# A nanobody against a DUF7683 domain-containing protein

A tyrosine in one of the target's loops lies against two phenylalanines of the starting nanobody. Beside it, the site runs across strands that mix hydrophobic side chains with glutamates. The target is a DUF7683 domain-containing protein from Sulfurospirillum halorespirans, possibly just one domain of it. All structures and mutation effects here are inferred by computation, and none is measured.

Target: MNMIIYEIECYEKKSDKYVKSISLPNNGDKFYRNFLNIEDNNLPMYGIEITPEIQKKFKMELNIDIDINKYYCIFAELSQ

Starting nanobody: QVQLVESGGGLVQAGGSLRLSCAASGAIDDDFAITWFRQAPGKEREFVAAVRFPGDLTTYLPSVKGRFTISRDNAKNTVYLQMSSLKPEDTAVYYCGGLPGGGAFIEGAIDYWGQGTQVTVSS

The two are predicted to dock like this:
Amino acid sequence: MNMIIYEIECYEKKSDKYVKSISLPNNGDKFYRNFLNIEDNNLPMYGIEITPEIQKKFKMELNIDIDINKYYCIFAELSQ
Amino acid sequence: QVQLVESGGGLVQAGGSLRLSCAASGAIDDDFAITWFRQAPGKEREFVAAVRFPGDLTTYLPSVKGRFTISRDNAKNTVYLQMSSLKPEDTAVYYCGGLPGGGAFIEGAIDYWGQGTQVTVSS
Repeated sequence: MNMIIYEIECYEKKSDKYVKSISLPNNGDKFYRNFLNIEDNNLPMYGIEITPEIQKKFKMELNIDIDINKYYCIFAELSQ
Repeated sequence: QVQLVESGGGLVQAGGSLRLSCAASGAIDDDFAITWFRQAPGKEREFVAAVRFPGDLTTYLPSVKGRFTISRDNAKNTVYLQMSSLKPEDTAVYYCGGLPGGGAFIEGAIDYWGQGTQVTVSS
């Protein structure tokens, strides 16, 4: 049984070095595809840039703060 | 400096299997992430699979999920891509890319690239 993990990964803007991950609730693929507006189920659920619009959704709907001014941030679905 | 060397490519019939290897050498830290990409003729390079350390967390392009398996030999700094149920549309040059810091699967952030290994799947 594979465990699915959803996270935001944050990178240094100048160097592109990985800095940290923010754990997200295990709300499932359907939730995050709708949340991120990824209409085509053939699109990967990785590397989705956190735009200002998406940042606001994370704050409003999940009370998660993502500092996109300091970091370049992406959404990732991972398996363990 | 880090060097990445892919191997294991070749010609295979549809439905067949291949195992690709990406051997990393040089100044590698514990958080080094390795990602597989592929590029078919006339197309842009696309993400295929990645594994992140620690924890061996993986992610896959949806079209290869269930057919491809990425894994790591911790002792050898080598990442494998086991490909099965191969289709002609899997034909491409397969590249591994490395990212210090253990994180994401972002093509633009990849610091080190291998030279690629050709996979050709005949119908």

Numbering is sequential along each chain. That tyrosine is target Y46, contacted by the binder's framework F47 and CDR3 F105. Each round mutates the incumbent, the best design so far.

## 1. R52Y

After R52Y, the binder is predicted to hold the target far more loosely than the incumbent does. R52, in CDR2, forms a salt bridge with target E7, whereas the tyrosine variant has no reliable placement. A neutral ring cannot replace that charge pair, which probably helps to position the loop.

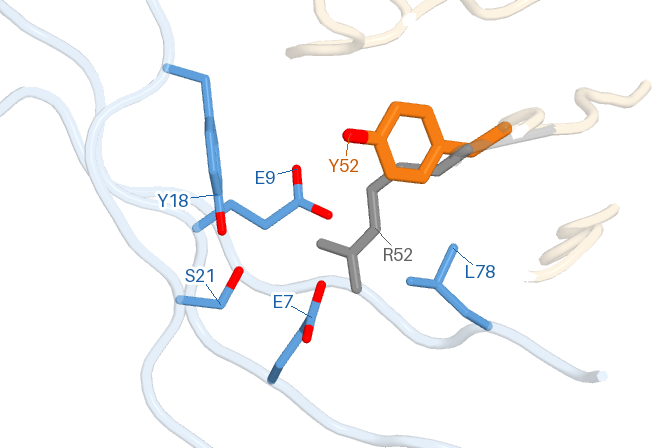
R52Y near target E7 and E9, with the old side chain gray, the new one orange and target residues blue. Throughout, dashed lines are the polar contacts of just the one model drawn; the description keeps to bonds found in a majority of the models.

## 2. G103L

As a result of G103L, predicted affinity increases sharply. The CDR3 glycine only grazes target E9, Y11 and Y18. Leucine packs against target E9 and L78, and its backbone hydrogen-bonds to Y11, suggesting that it fills vacant space over the strands.

Binder L61 and P62 also gain contact with target Y46, and binder L99 with Y18, although binder F105 leaves target L78 and binder I106 leaves I74. This design becomes the incumbent.

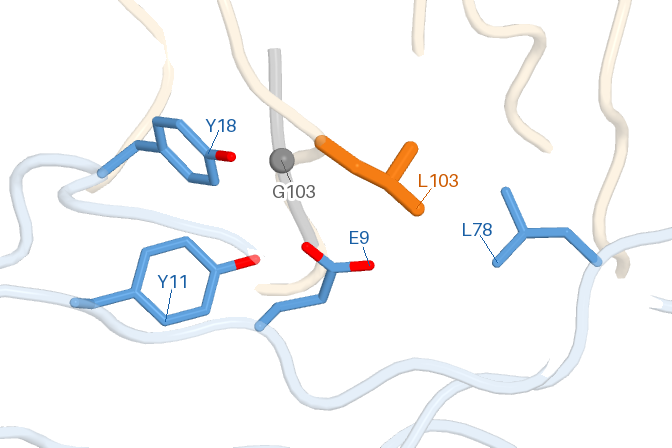
G103L with target E9, Y11, Y18 and L78.

## 3. A109K

A109K leaves predicted affinity diminished versus the incumbent. The CDR3 alanine rests on target Y11. Lysine keeps that contact, reaches Y72 and forms a salt bridge with D16. However, binder L99 and G101 lose target Y18, and binder L61 loses Y46. The longer side chain seems to gain its charge pair at the expense of the surrounding fit.

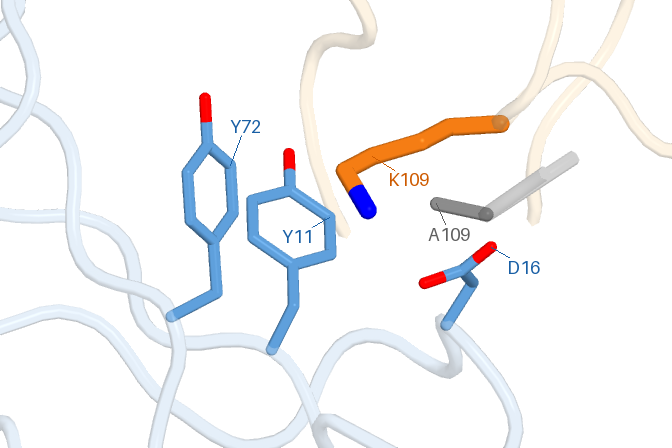
A109K with target Y11, D16 and Y72.

## 4. L57R

Relative to the incumbent, L57R is predicted to strongly disfavor complex formation. The CDR2 leucine lies against target I5, L78 and Q80. Arginine keeps the first two and pairs with target E7, but the pose shifts, and hydrogen bonds from binder G55 to target Q80 and binder T58 to target S79 disappear. This largely hydrophobic patch seems poorly suited to a long, charged residue.

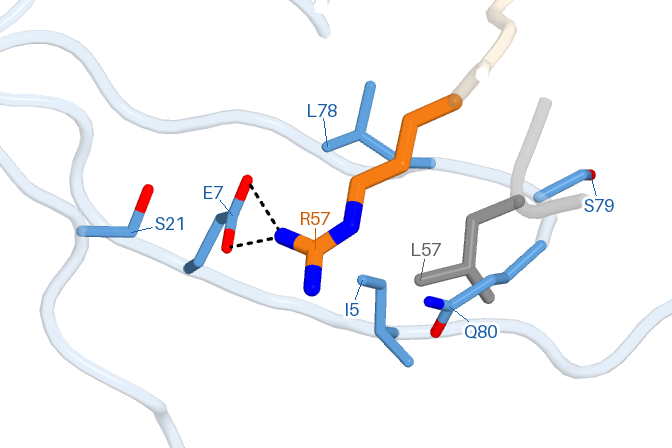
L57R with target I5, E7, L78, S79 and Q80.

## 5. A109I

With A109I, the modelled grip is looser than the incumbent's. Isoleucine trades alanine's contact with target Y11 for Y72, and the binder moves. Binder D29 gains a salt bridge with target K17, while binder L61 and P62 come off target Y46. Since lysine also fares worse here, bulk is a likelier problem than charge.

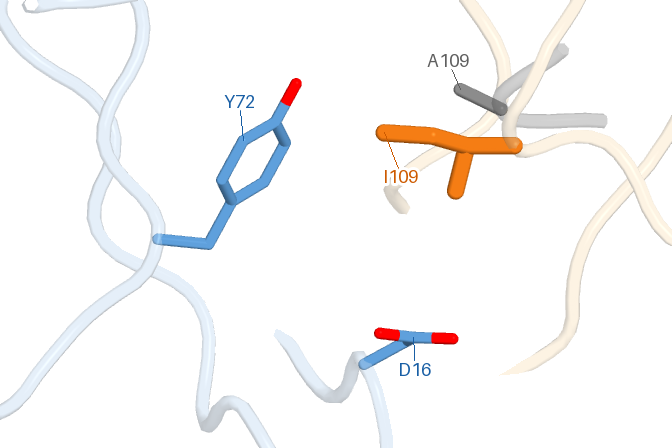
A109I near target D16 and Y72, with the old binder laid onto the new pose.

## 6. L103Y

L103Y brings a steep drop in predicted affinity. Tyrosine retains the backbone hydrogen bond to target Y11 and the contact with L78, but no longer packs against E9. That modest change does not fully explain the drop. Leucine may simply fit a space that glycine underfills and a rigid ring cannot match.

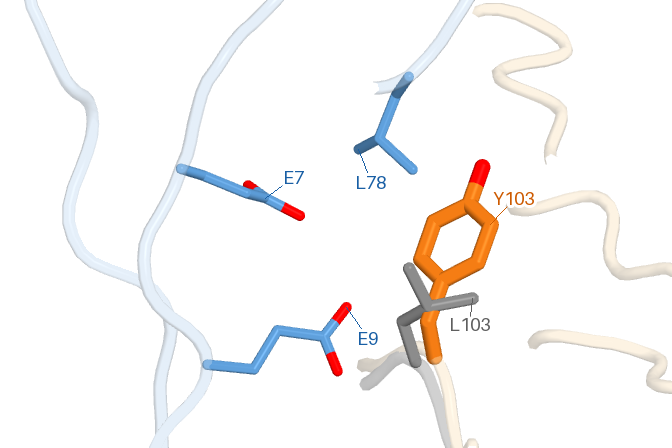
L103Y with target E7, E9 and L78.

## 7. F105S

For F105S, expected affinity falls below the incumbent's. The CDR3 phenylalanine covers target E9, Y46, I74 and A76, and its backbone hydrogen-bonds to Y11. Serine makes no lasting contact, and the pose shifts. A small polar side chain presumably cannot replace the ring's broad nonpolar surface.

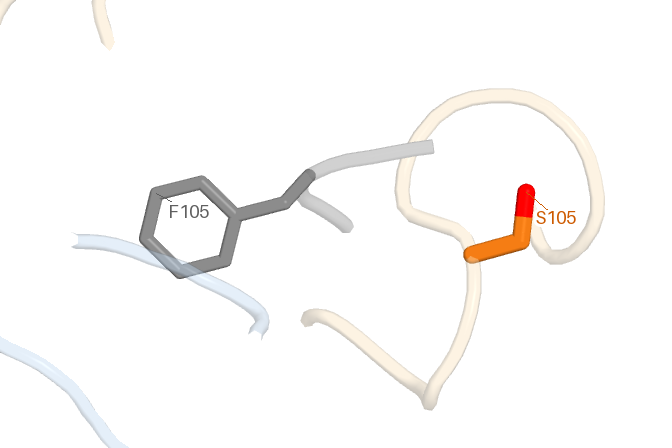
F105S, with the old binder laid onto the new pose and no target residue near enough to draw.

## 8. T59R

T59R appears, in the prediction, to work heavily against complex formation. The CDR2 threonine hydrogen-bonds to the backbone of target E77, and with arginine the binder's position becomes uncertain. A short polar side chain suits such a close approach to a strand, where arginine is probably too long.

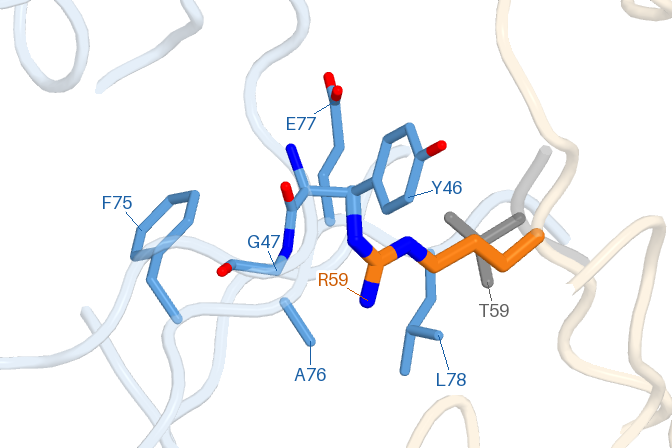
T59R with target Y46, A76, E77 and L78.

## 9. F105Y

After F105Y, the binder is expected to hold on less tightly than the incumbent. Tyrosine still covers target Y46, I74 and A76 and adds G47, but loses the E9 contact and the backbone hydrogen bond to Y11. Binder G101 also loses its bond to target Y18. Together with serine's result, this suggests that the position favors a ring without a polar tip.

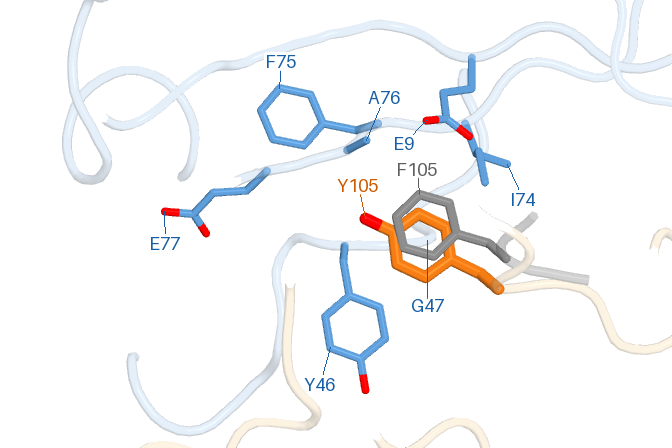
F105Y with target E9, Y46, G47, I74 and A76.

## 10. L57D

As a result of L57D, computed affinity decreases greatly. Leucine's contacts with target I5, L78 and Q80 give way to a complex that cannot be modelled with confidence. Aspartate offers little nonpolar surface and may be repelled by nearby target E7. Both charges now do badly here, pointing to a need for hydrophobic packing.

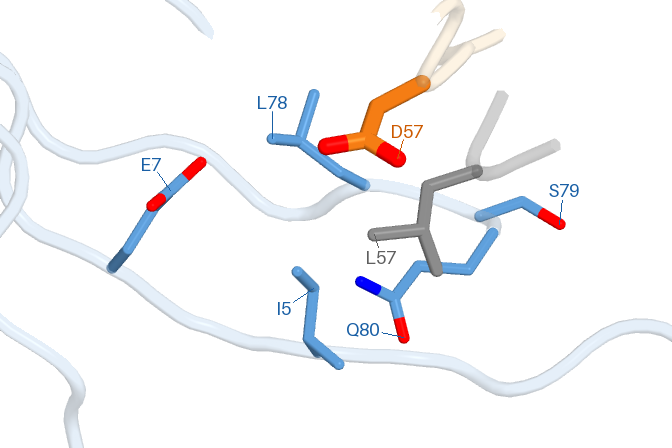
L57D with target I5, E7, L78 and Q80.

## 11. G102Y

G102Y leaves predicted affinity far below the incumbent's. This CDR3 glycine only brushes target Y18, while tyrosine packs against both Y11 and Y18. In exchange, binder L99 loses target Y18, and binder L61 and P62 lose Y46. The ring may crowd its neighbors, or the loop may need glycine's flexibility.

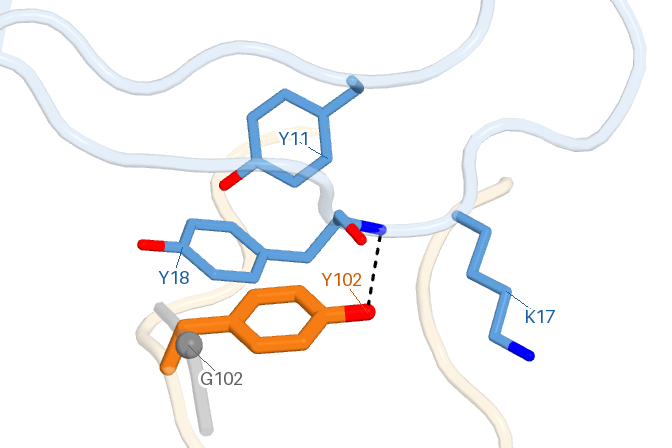
G102Y with target Y11, K17 and Y18.

## 12. G55N

Relative to the incumbent, G55N is predicted to favor complex formation. Glycine and asparagine make the same backbone hydrogen bond from CDR2 to target Q80, so the contacts do not explain the gain. Asparagine tolerates many of the turn conformations that glycine adopts and might steady the loop. The incumbent now carries G103L and G55N.

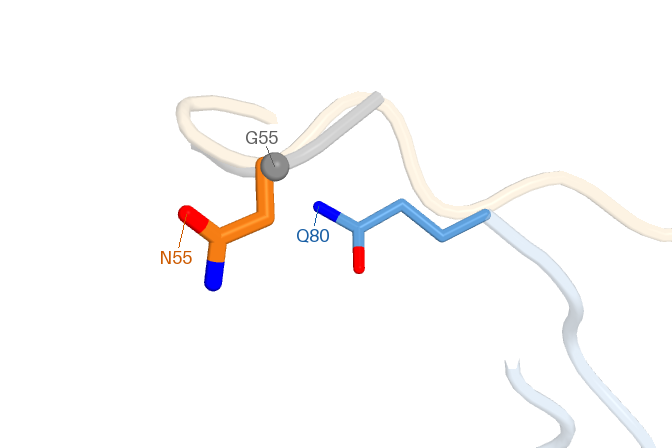
G55N beside target Q80.

## 13. A109K

With A109K on this new background, the modelled hold is much weaker than the incumbent's. Lysine again pairs with target D16, but this time gives up alanine's contact with Y11. The pose shifts, and binder N55, L57 and T58 lose contacts with target Q80, I5 and S79, respectively. Extra bulk here appears to unsettle even distant CDR2.

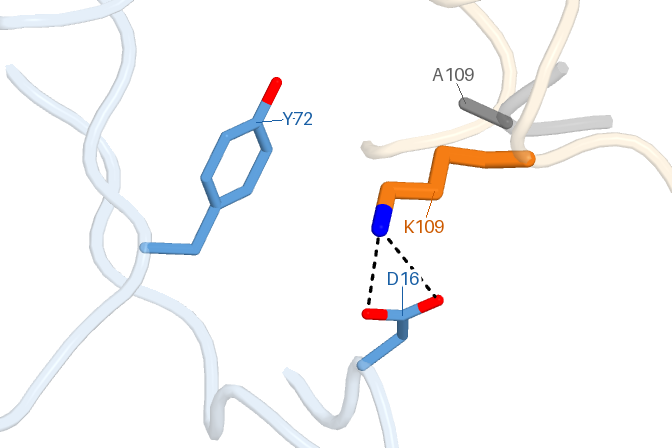
A109K near target D16 and Y72, with the old binder laid onto the new pose.

## 14. A33S

A33S raises predicted affinity. Neither alanine nor serine at this CDR1 position makes sustained contact with the target. Elsewhere, binder R52 adds a salt bridge with target E9, binder L57 reaches target S79, and binder A109 forms a backbone-to-backbone hydrogen bond with target D16. The effect is probably indirect, perhaps through support of neighboring loops. A33S joins G103L and G55N in the incumbent.

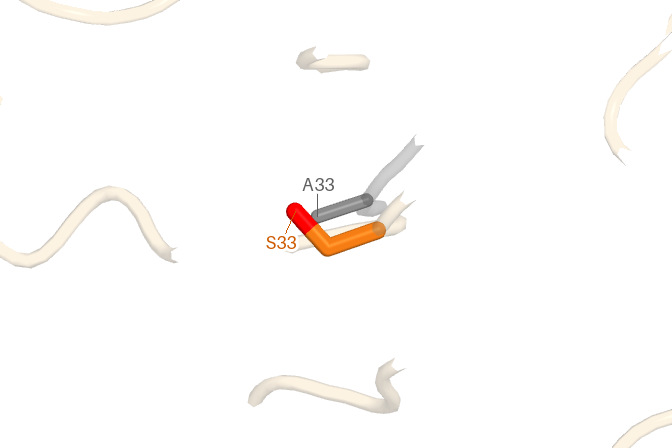
A33S, with no target residue near enough to draw.

## 15. L99K

For L99K, expected affinity is greatly diminished versus the incumbent. Both side chains lie against target Y18 from CDR3. With lysine, though, binder G101 loses its backbone hydrogen bond to Y18, binder L103 leaves target E9, and binder L57 leaves target S79. Leucine's compact, nonpolar shape may seat the loop better.

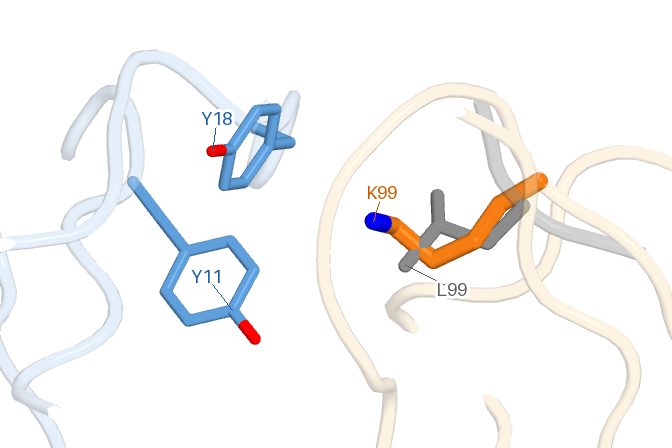
L99K near target Y11 and Y18, with the old binder laid onto the new pose.

## 16. L99H

L99H is predicted to disfavor the complex relative to the incumbent. Histidine also packs against target Y18, but the backbone hydrogen bond to that residue passes from binder G101 to G102. Binder I110 gains a bond to target K17, while binder R52 loses target E9 and binder L57 loses S79. As with lysine, a more polar residue seems to keep the local contact while disturbing its surroundings.

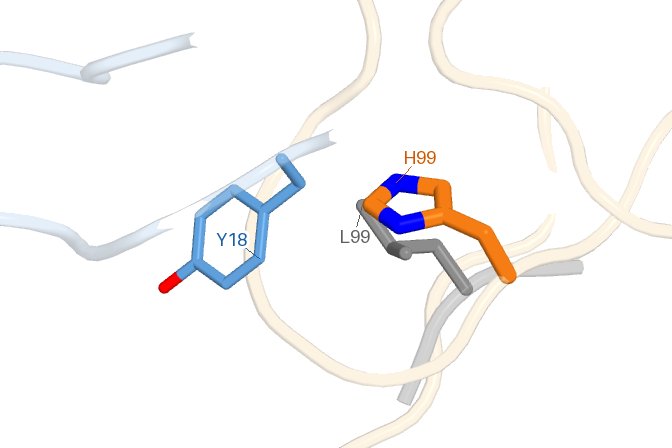
L99H beside target Y18.

## 17. L57R

After L57R, the binder is predicted to hold on far more loosely than the incumbent. Leucine now spans target M3, I5, L78, S79 and Q80, whereas the arginine variant has no dependable binding position. This agrees with both earlier charged replacements and supports a hydrophobic role for the position.

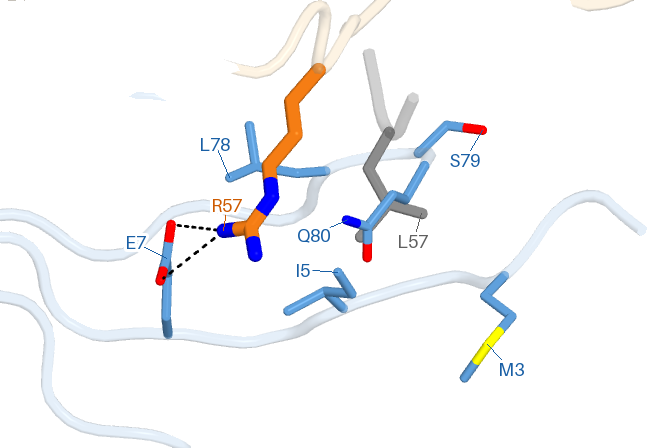
L57R with target M3, I5, E7, L78, S79 and Q80.

## What this target wants

The best design carries A33S, G55N and G103L. Its interface is confidently modelled, and its predicted binding is far stronger than the starting nanobody's.

Final nanobody: QVQLVESGGGLVQAGGSLRLSCAASGAIDDDFSITWFRQAPGKEREFVAAVRFPNDLTTYLPSVKGRFTISRDNAKNTVYLQMSSLKPEDTAVYYCGGLPGGLAFIEGAIDYWGQGTQVTVSS

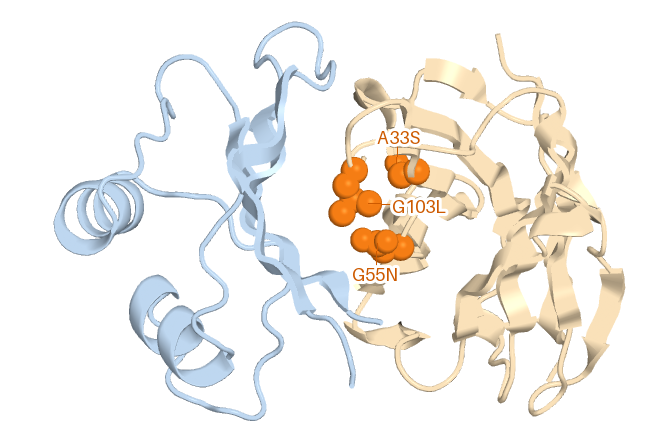
The final complex, with the target pale blue, the binder pale orange and side chains that differ from the start as orange spheres.

The predictions favor closely fitted nonpolar side chains in the binder: L57 over target I5 and L78, L103 against E9 and L78, F105 across Y46, I74 and A76, and L99 on Y18. Binder F47, L61 and P62 also surround target Y46. They are not mutated here, but L61's contact disappears in many weaker designs.

For polar contacts, the predictions favor binder R52 opposite target E7 and E9, and a short T59 against the backbone of target E77, alongside binder T58's backbone pairing with target S79. Binder N55 and S33 both help, for reasons that remain uncertain.

They disfavor charge at binder position 57, more polar replacements at 99 and 105, tyrosine at 103, and bulk in place of G102 or A109. A new salt bridge is no assurance of progress, since those made by binder R57 and K109 come with lost contacts elsewhere and lower predicted affinity.